# Side-chain replacements in a minibinder for a manganese transport regulator

A tyrosine, with its broad ring and polar hydroxyl, stood out among the largely hydrophobic residues of a helical site on the manganese transport regulator from Clostridia. A 63-residue minibinder was varied against this target.

Target sequence: MSQEGKPDFYTQKGYQMRSQHALTGAMEDYLEMICRQAEADGCARIGLLAEGLNVRPSSASKMVYQLRTLGLVAFEKYGLIQPTEKGWSVGRWLLHRHEVLHRFFCMLNGSTDELELVEQVEHYLNEGTVRNLEALLERLEHGEG

Starting binder sequence: SRLARMTDDELRAWARENAGRDLSDDEFAIFRGLVPAGGDALSEETAEELALRFLEFIRRNNQ

Folding the sequences together gives this model.
């Protein structure tokens, strides 16, 4: 658990403006899925992104080009997509946020599947809130409470 | 008025009524982060629901 206790949270907009990484929620969803596929299969593919995100392939292609422009992904031959080093750095945070929120909502509701709720809210919770939630969950899971 | 328009002192008092005790500084920081800062995309209804569920979670795990 973080021991500093001092708030290091920002408003979502304020943090994004300072870091100059103004990712929309849709961009975050795409990068997160790209990283999931790359972890599982070594790469991501436009068709599988479109299927997994329930969008048209043309929409997925357009978004992937925007992510490439931001330096978060690179194209390889035959429509294969890889996160860049910067893409992995951002994407690992997004995957971690998703996991923390899923664990929290499952504990909150006494369920094993809260993916819809996580997807609905994850883009709006700042990093400080997520880190504080993570610390709380770790404390509870280690019997501190 | 809604949670988004409350001061931190008002939010702490509101949270105490709903959780049955004062929140620790760490717990309040989480609760405060669930309350919309005003004008952002998460609806006030969704944010209020999450904030209430967090307080209920705190209440249950204080036993």
């Amino acid at each position: 658990m973080s021991q500093e206790g001092k708030p290091d949270f920002y408003t979502q907009k304020g943090y994004q403006m300072r870091s100059q990484h103004a990712l929309t929620g849709a961009m975050e969803d795409y990068l997160e899925m790209i990283c999931r596929q790359a972890e599982a299969d070594g790469c991501a593919r436009i068709g599988l992104l479109a299927e997994g995100l329930n969008v048209r392939p043309s929409s997925a292609s357009k978004m992937v080009y925007q992510l490439r422009t931001l330096g978060l992904v690179a194209f390889e031959k035959y429509g294969l997509i890889q996160p860049t080093e910067k893409g992995w750095s951002v994407g690992r945070w997004l995957l971690h946020r998703h996991e923390v929120l899923h664990r929290f909502f499952c504990m909150l509701n006494g369920s094993t599947d809260e993916l819809e709720l996580v997807e609905q809210v994850e883009h709006y919770l700042n990093e400080g809130t997520v880190r504080n939630l993570e610390a709380l969950l770790e404390r509870l899971e280690h019997g501190e409470g | 008025s809604r949670l988004a328009r409350m001061t931190d002192d008002e939010l702490r008092a509101w949270a105490r009524e709903n959780a049955g005790r004062d929140l620790s500084d760490d717990e309040f920081a989480i609760f405060r982060g669930l309350v919309p800062a005003g004008g952002d995309a998460l609806s006030e209804e969704t944010a209020e629901e999450l904030a209430l569920r967090f307080l209920e979670f705190i209440r249950r795990n204080n036993q």

All structures and binding outcomes described here were computed rather than measured. Initially, the binder's second helix and the following loop met that tyrosine, target Tyr124, while its third helix lay against target Phe104, Phe105 and Leu108. Each candidate carried one replacement in the best binder so far, called the reference.

## 1. Phe57Tyr

The binder was altered by Phe57Tyr, and its predicted grip loosened. In the third helix, Phe57 had rested against target Phe104, Met107, Leu108 and Leu140. With tyrosine, the binder could not be placed reliably, perhaps because a hydroxyl is costly to bury among nonpolar groups.

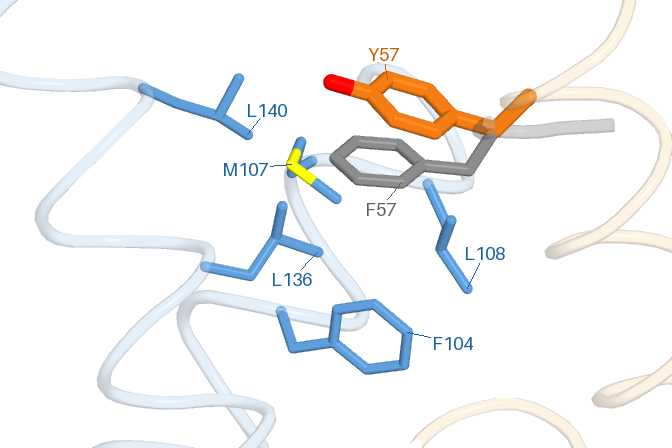
Phe57Tyr, with the old side chain gray, the new one orange, and target Phe104, Met107, Leu108 and Leu140 among the blue residues. In every panel, a dashed line is a polar contact in that particular model; the discussion ignores those that don't recur across predictions.

## 2. Phe57Val

When Phe57Val was modeled, the complex was greatly destabilized. No dependable arrangement emerged. Valine is hydrophobic but probably too short to span the patch that phenylalanine covered, and its branching suits helices poorly.

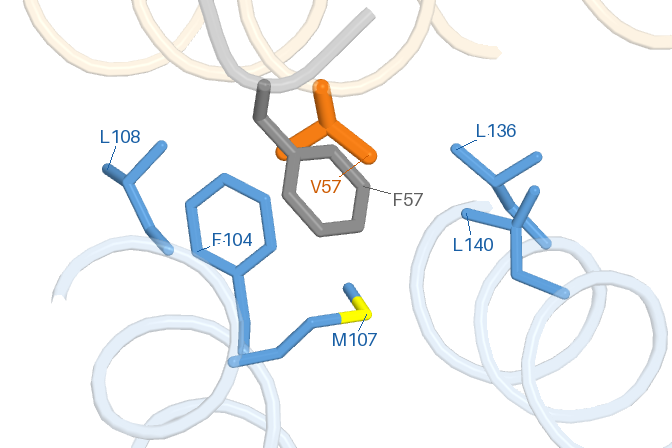
Phe57Val beside target Phe104, Met107, Leu108 and Leu140.

## 3. Glu27Gln

Given Glu27Gln, predicted binding dropped. Glu27, in the binder's second helix, had no persistent target contact, yet removing its charge left the binding geometry uncertain. The contacts did not explain this loss.

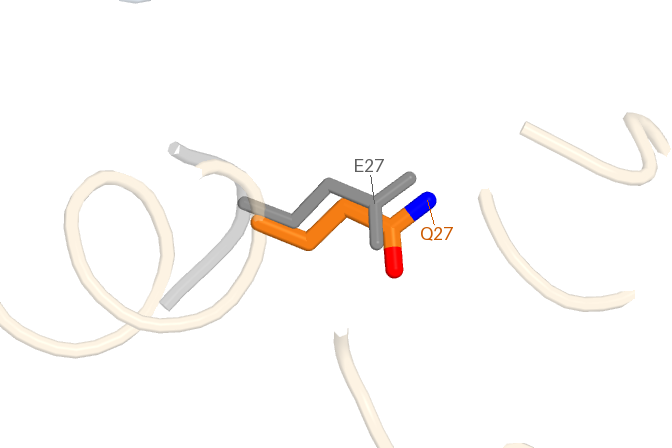
Glu27Gln, with no target residue near enough to show.

## 4. Leu50Phe

The Leu50Phe candidate showed a loss of predicted affinity. Leu50 had reached from the third helix to target Phe105 and Val121, whereas this candidate found no convincing fit. A larger, rigid ring may have crowded that space.

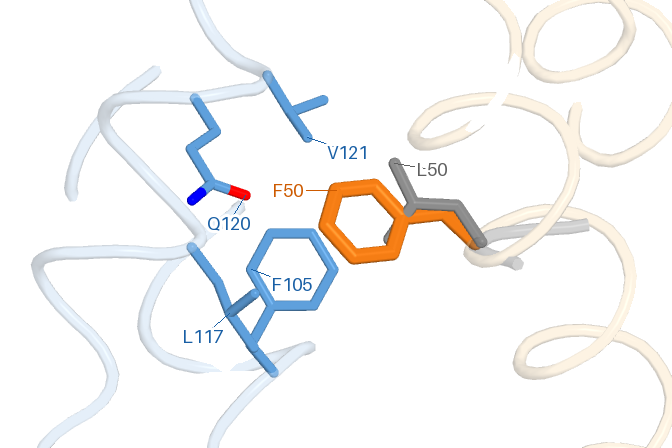
Leu50Phe near target Phe105, Leu117, Gln120 and Val121.

## 5. Arg53Trp

The replacement Arg53Trp loosened the binder's modeled hold. Arg53, in the third helix, had leaned on target Leu108 and hydrogen-bonded to target Asn109. Tryptophan left the placement unresolved, plausibly because it lacks arginine's combination of flexible stem and polar tip. The starting binder remained the reference.

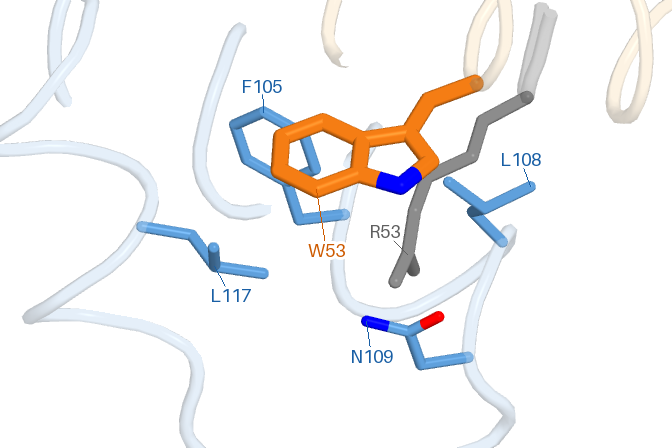
Arg53Trp with target Phe105, Leu108, Asn109 and Leu117.

## 6. Asp26Glu

Modeling Asp26Glu stabilized the complex. Asp26, in the second helix, had lacked a steady partner, but glutamate formed a salt bridge with target Arg139, and the binder shifted position. The extra methylene probably brought the negative charge within reach. This candidate became the reference.

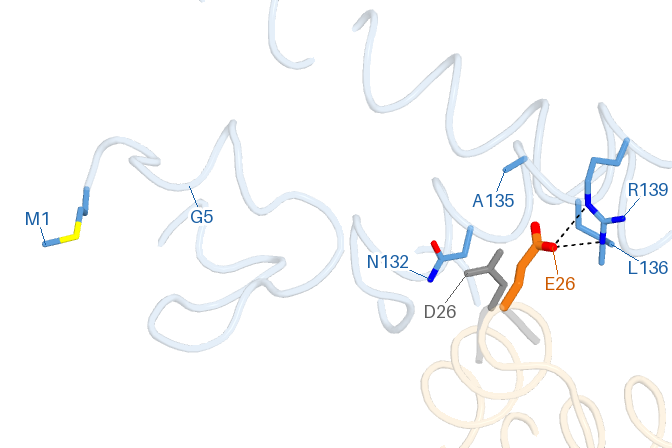
Asp26Glu near target Asn132, Ala135, Leu136 and Arg139.

## 7. Asp40Leu

With Asp40Leu, computed binding fell. Neither side chain engaged the target consistently from this second-helix position, and binder Leu50 lost a contact that the reference made with target Leu117. The added hydrophobic surface apparently found nothing to cover.

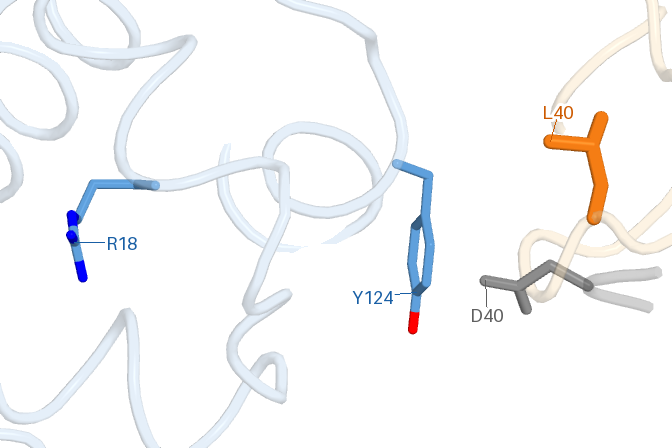
Asp40Leu beside target Arg18 and Tyr124.

## 8. Leu50Asp

Leu50Asp brought a large loss of predicted affinity. The third-helix leucine had nestled among target Phe105, Leu117 and Val121, and no credible complex formed with aspartate. Burying a charge there was probably costlier than the extra bulk of phenylalanine.

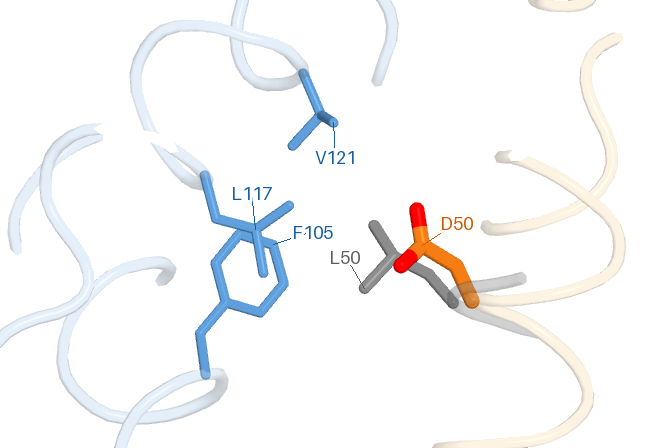
Leu50Asp, overlaid on the earlier design's pose, with target Phe105, Leu117 and Val121.

## 9. Pro36Glu

Altering the binder by Pro36Glu tightened its predicted grip. Proline had made no lasting contact, and glutamate only grazed target Asn126, but neighboring binder Ala37 now settled against target Tyr124. Removing proline's backbone constraint may have let the second helix sit better. The replacement was carried forward.

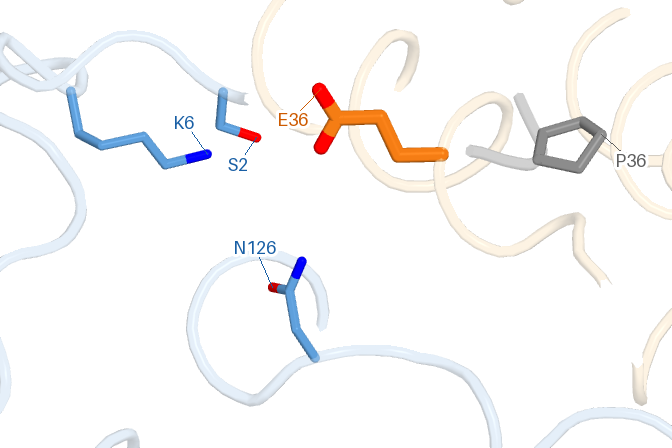
Pro36Glu with target Ser2, Lys6 and Asn126.

## 10. Leu42His

When Leu42His was modeled, the complex was destabilized. The loop leucine had covered target Val121 and Tyr124, whereas histidine merely brushed the tyrosine. Binder Ala37 gained contact with target Leu125, but binder Arg53 lost its packing against target Leu108. A polar ring seemed a poor substitute on this hydrophobic surface.

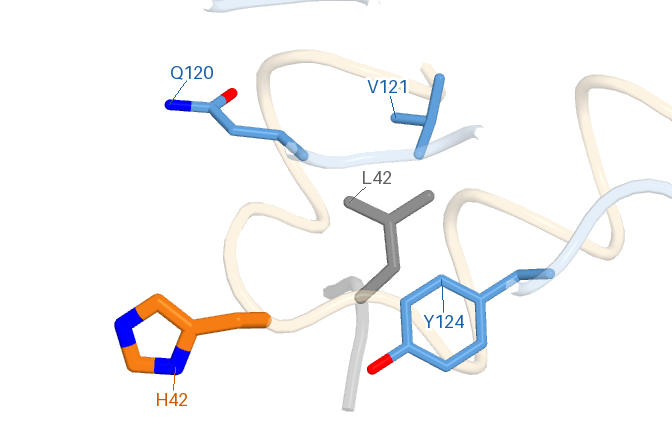
Leu42His beside target Gln120, Val121 and Tyr124.

## 11. Ala37Gly

Predicted binding dropped sharply with Ala37Gly. Alanine had pressed against target Tyr124, which glycine scarcely reached. Losing a single methyl group probably cost both packing on the ring and stability in the second helix, since glycine makes a backbone more flexible.

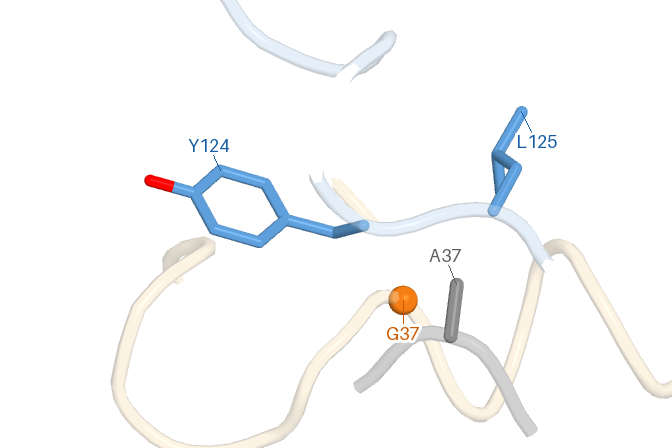
Ala37Gly next to target Tyr124 and Leu125.

## 12. Arg32Gln

The Arg32Gln candidate gained predicted affinity. Arginine had found no regular partner from the second helix, while glutamine lay against target Gln12, outside the main hydrophobic site. A shorter, neutral side chain may have been easier to accommodate there. This became the reference.

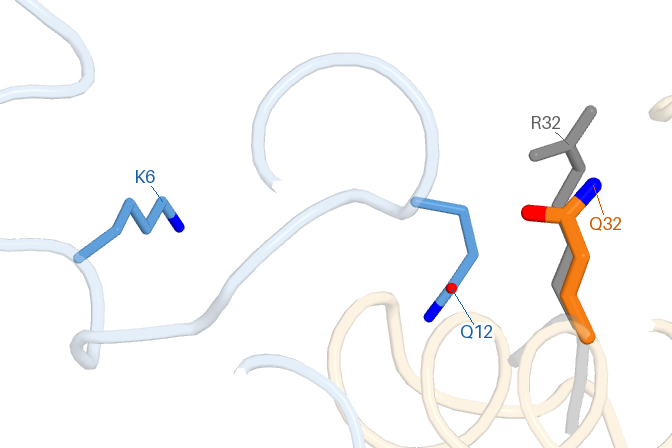
Arg32Gln near target Lys6 and Gln12.

## 13. Thr46Ala

The binder was changed by Thr46Ala, and its computed grip weakened. Thr46, in the third helix, had lightly touched target Gln120, and alanine lost that contact. Threonine may have helped fill the interface's edge, although so faint a contact offered only a partial explanation.

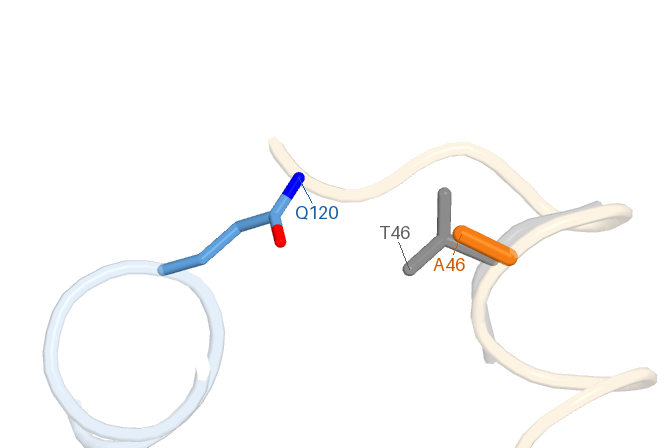
Thr46Ala beside target Gln120.

## 14. Gly38Tyr

With Gly38Tyr, the modeled complex became more stable. Glycine had offered no steady contact from the second helix, whereas tyrosine packed against target Phe105 and Val121, plausibly filling unused hydrophobic space.

The binder also moved. Its Leu34 exchanged target Leu125 for Phe104, its Ala37 gained target Leu125, and its Asp40 met target Tyr124. Meanwhile, binder Leu42 left target Tyr124, and binder Leu50 left target Phe105. The benefit may therefore have reflected the whole rearrangement. The replacement was kept.

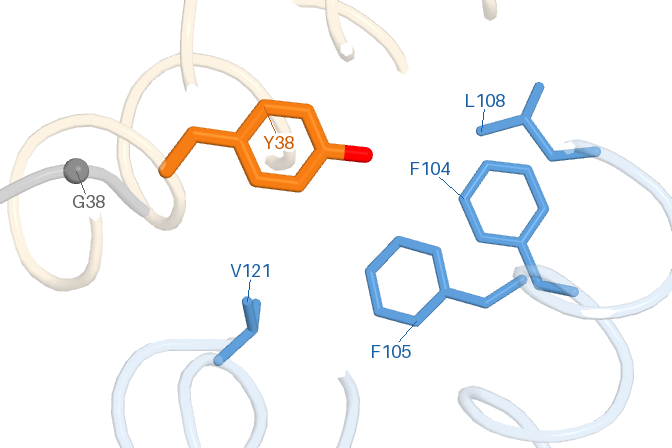
Gly38Tyr, with the old binder overlaid on the new pose, among target Phe104, Phe105, Leu108 and Val121.

## 15. Asp9Glu

Given Asp9Glu, predicted binding stayed about level. Neither acid made a sustained target contact from the first helix. Binder Glu26 and Ala29 gained contact with target Phe9, and the Ala29 backbone hydrogen-bonded to target Gln12, without evident benefit. The reference stood.

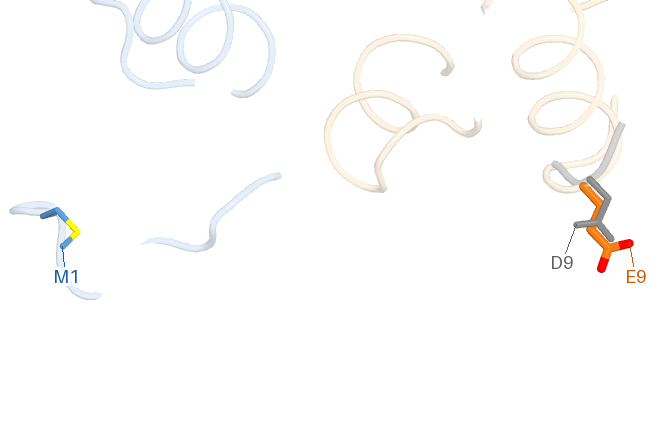
Asp9Glu with target Met1.

## 16. Ile30Val

The Ile30Val candidate roughly matched the reference in predicted affinity. Both side chains reached from the second helix to target Asn132, Leu133 and Leu136, suggesting that isoleucine's extra carbon was dispensable. The reference kept isoleucine.

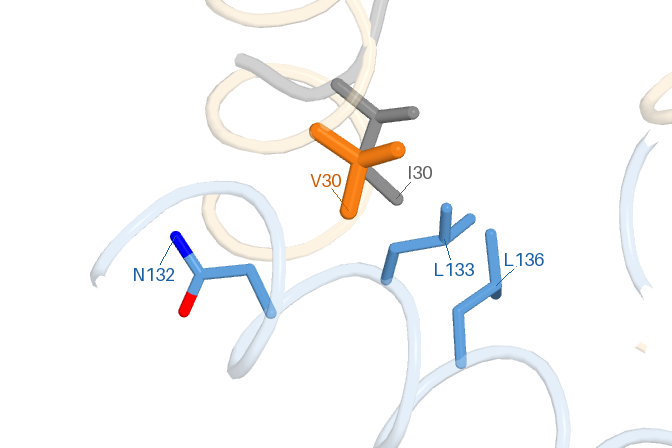
Ile30Val against target Asn132, Leu133 and Leu136.

## 17. Asp40Arg

The replacement Asp40Arg left the binder's expected grip much as it was, and was not retained. Both residues lay against target Tyr124 from the second helix, so the sign of the charge seemed unimportant. Leucine's poorer showing hinted at a preference for polar groups, although it was tried before Gly38Tyr moved the binder.

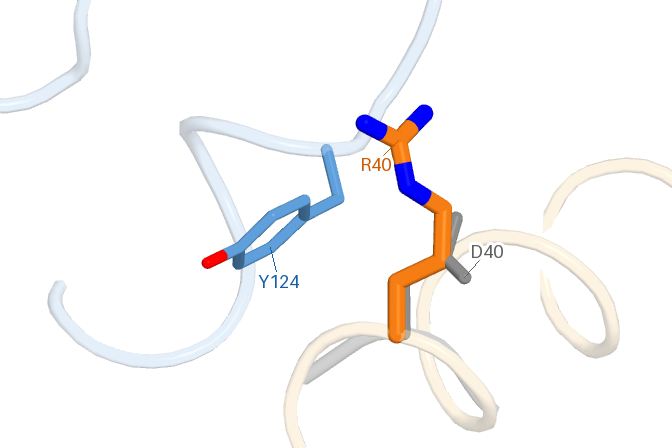
Asp40Arg beside target Tyr124.

## The resulting design and the target's preferences

The best design was candidate 14, which combined Asp26Glu, Arg32Gln, Pro36Glu and Gly38Tyr. It ranked far above the starting binder, with a confidently predicted interface.

Final binder sequence: SRLARMTDDELRAWARENAGRDLSDEEFAIFQGLVEAYGDALSEETAEELALRFLEFIRRNNQ

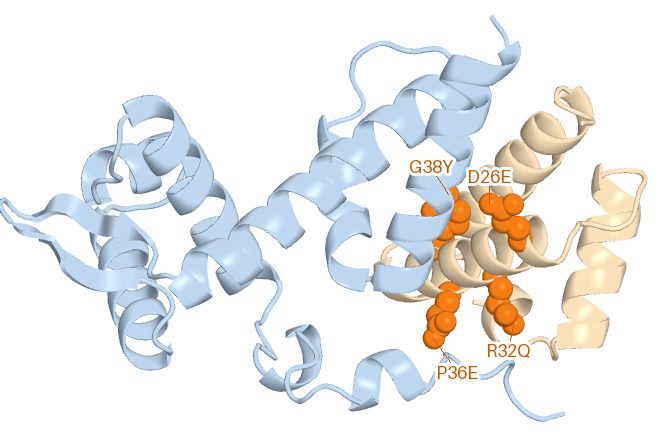
The whole final complex, with the target pale blue, the binder pale orange and side chains differing from the start as orange spheres.

The predictions favored closely fitted, largely hydrophobic packing. On the binder's second helix, this meant isoleucine or valine at 30, alanine at 37 against target Tyr124, and tyrosine at 38 over target Phe105 and Val121. Further along, it meant leucines at 42 and 50 against target Leu117, phenylalanine at 57 against target Met107, Leu108 and Leu140, and arginine at 53 to hydrogen-bond with target Asn109. Binder Leu34, Ala41, Phe54 and Asn61 also lined the interface but were never varied.

Around that core, the predictions favored polar binder residues: glutamate at 26, 27 and 36, glutamine at 32 and threonine at 46, although none was among the final interface's main contacts. Either charge was tolerated at 40. The predictions disfavored adding polarity at 42, 50 or 57, placing bulky rings at 50 or 53, and above all shrinking the side chain at 37 or 57 or burying a charge at 50.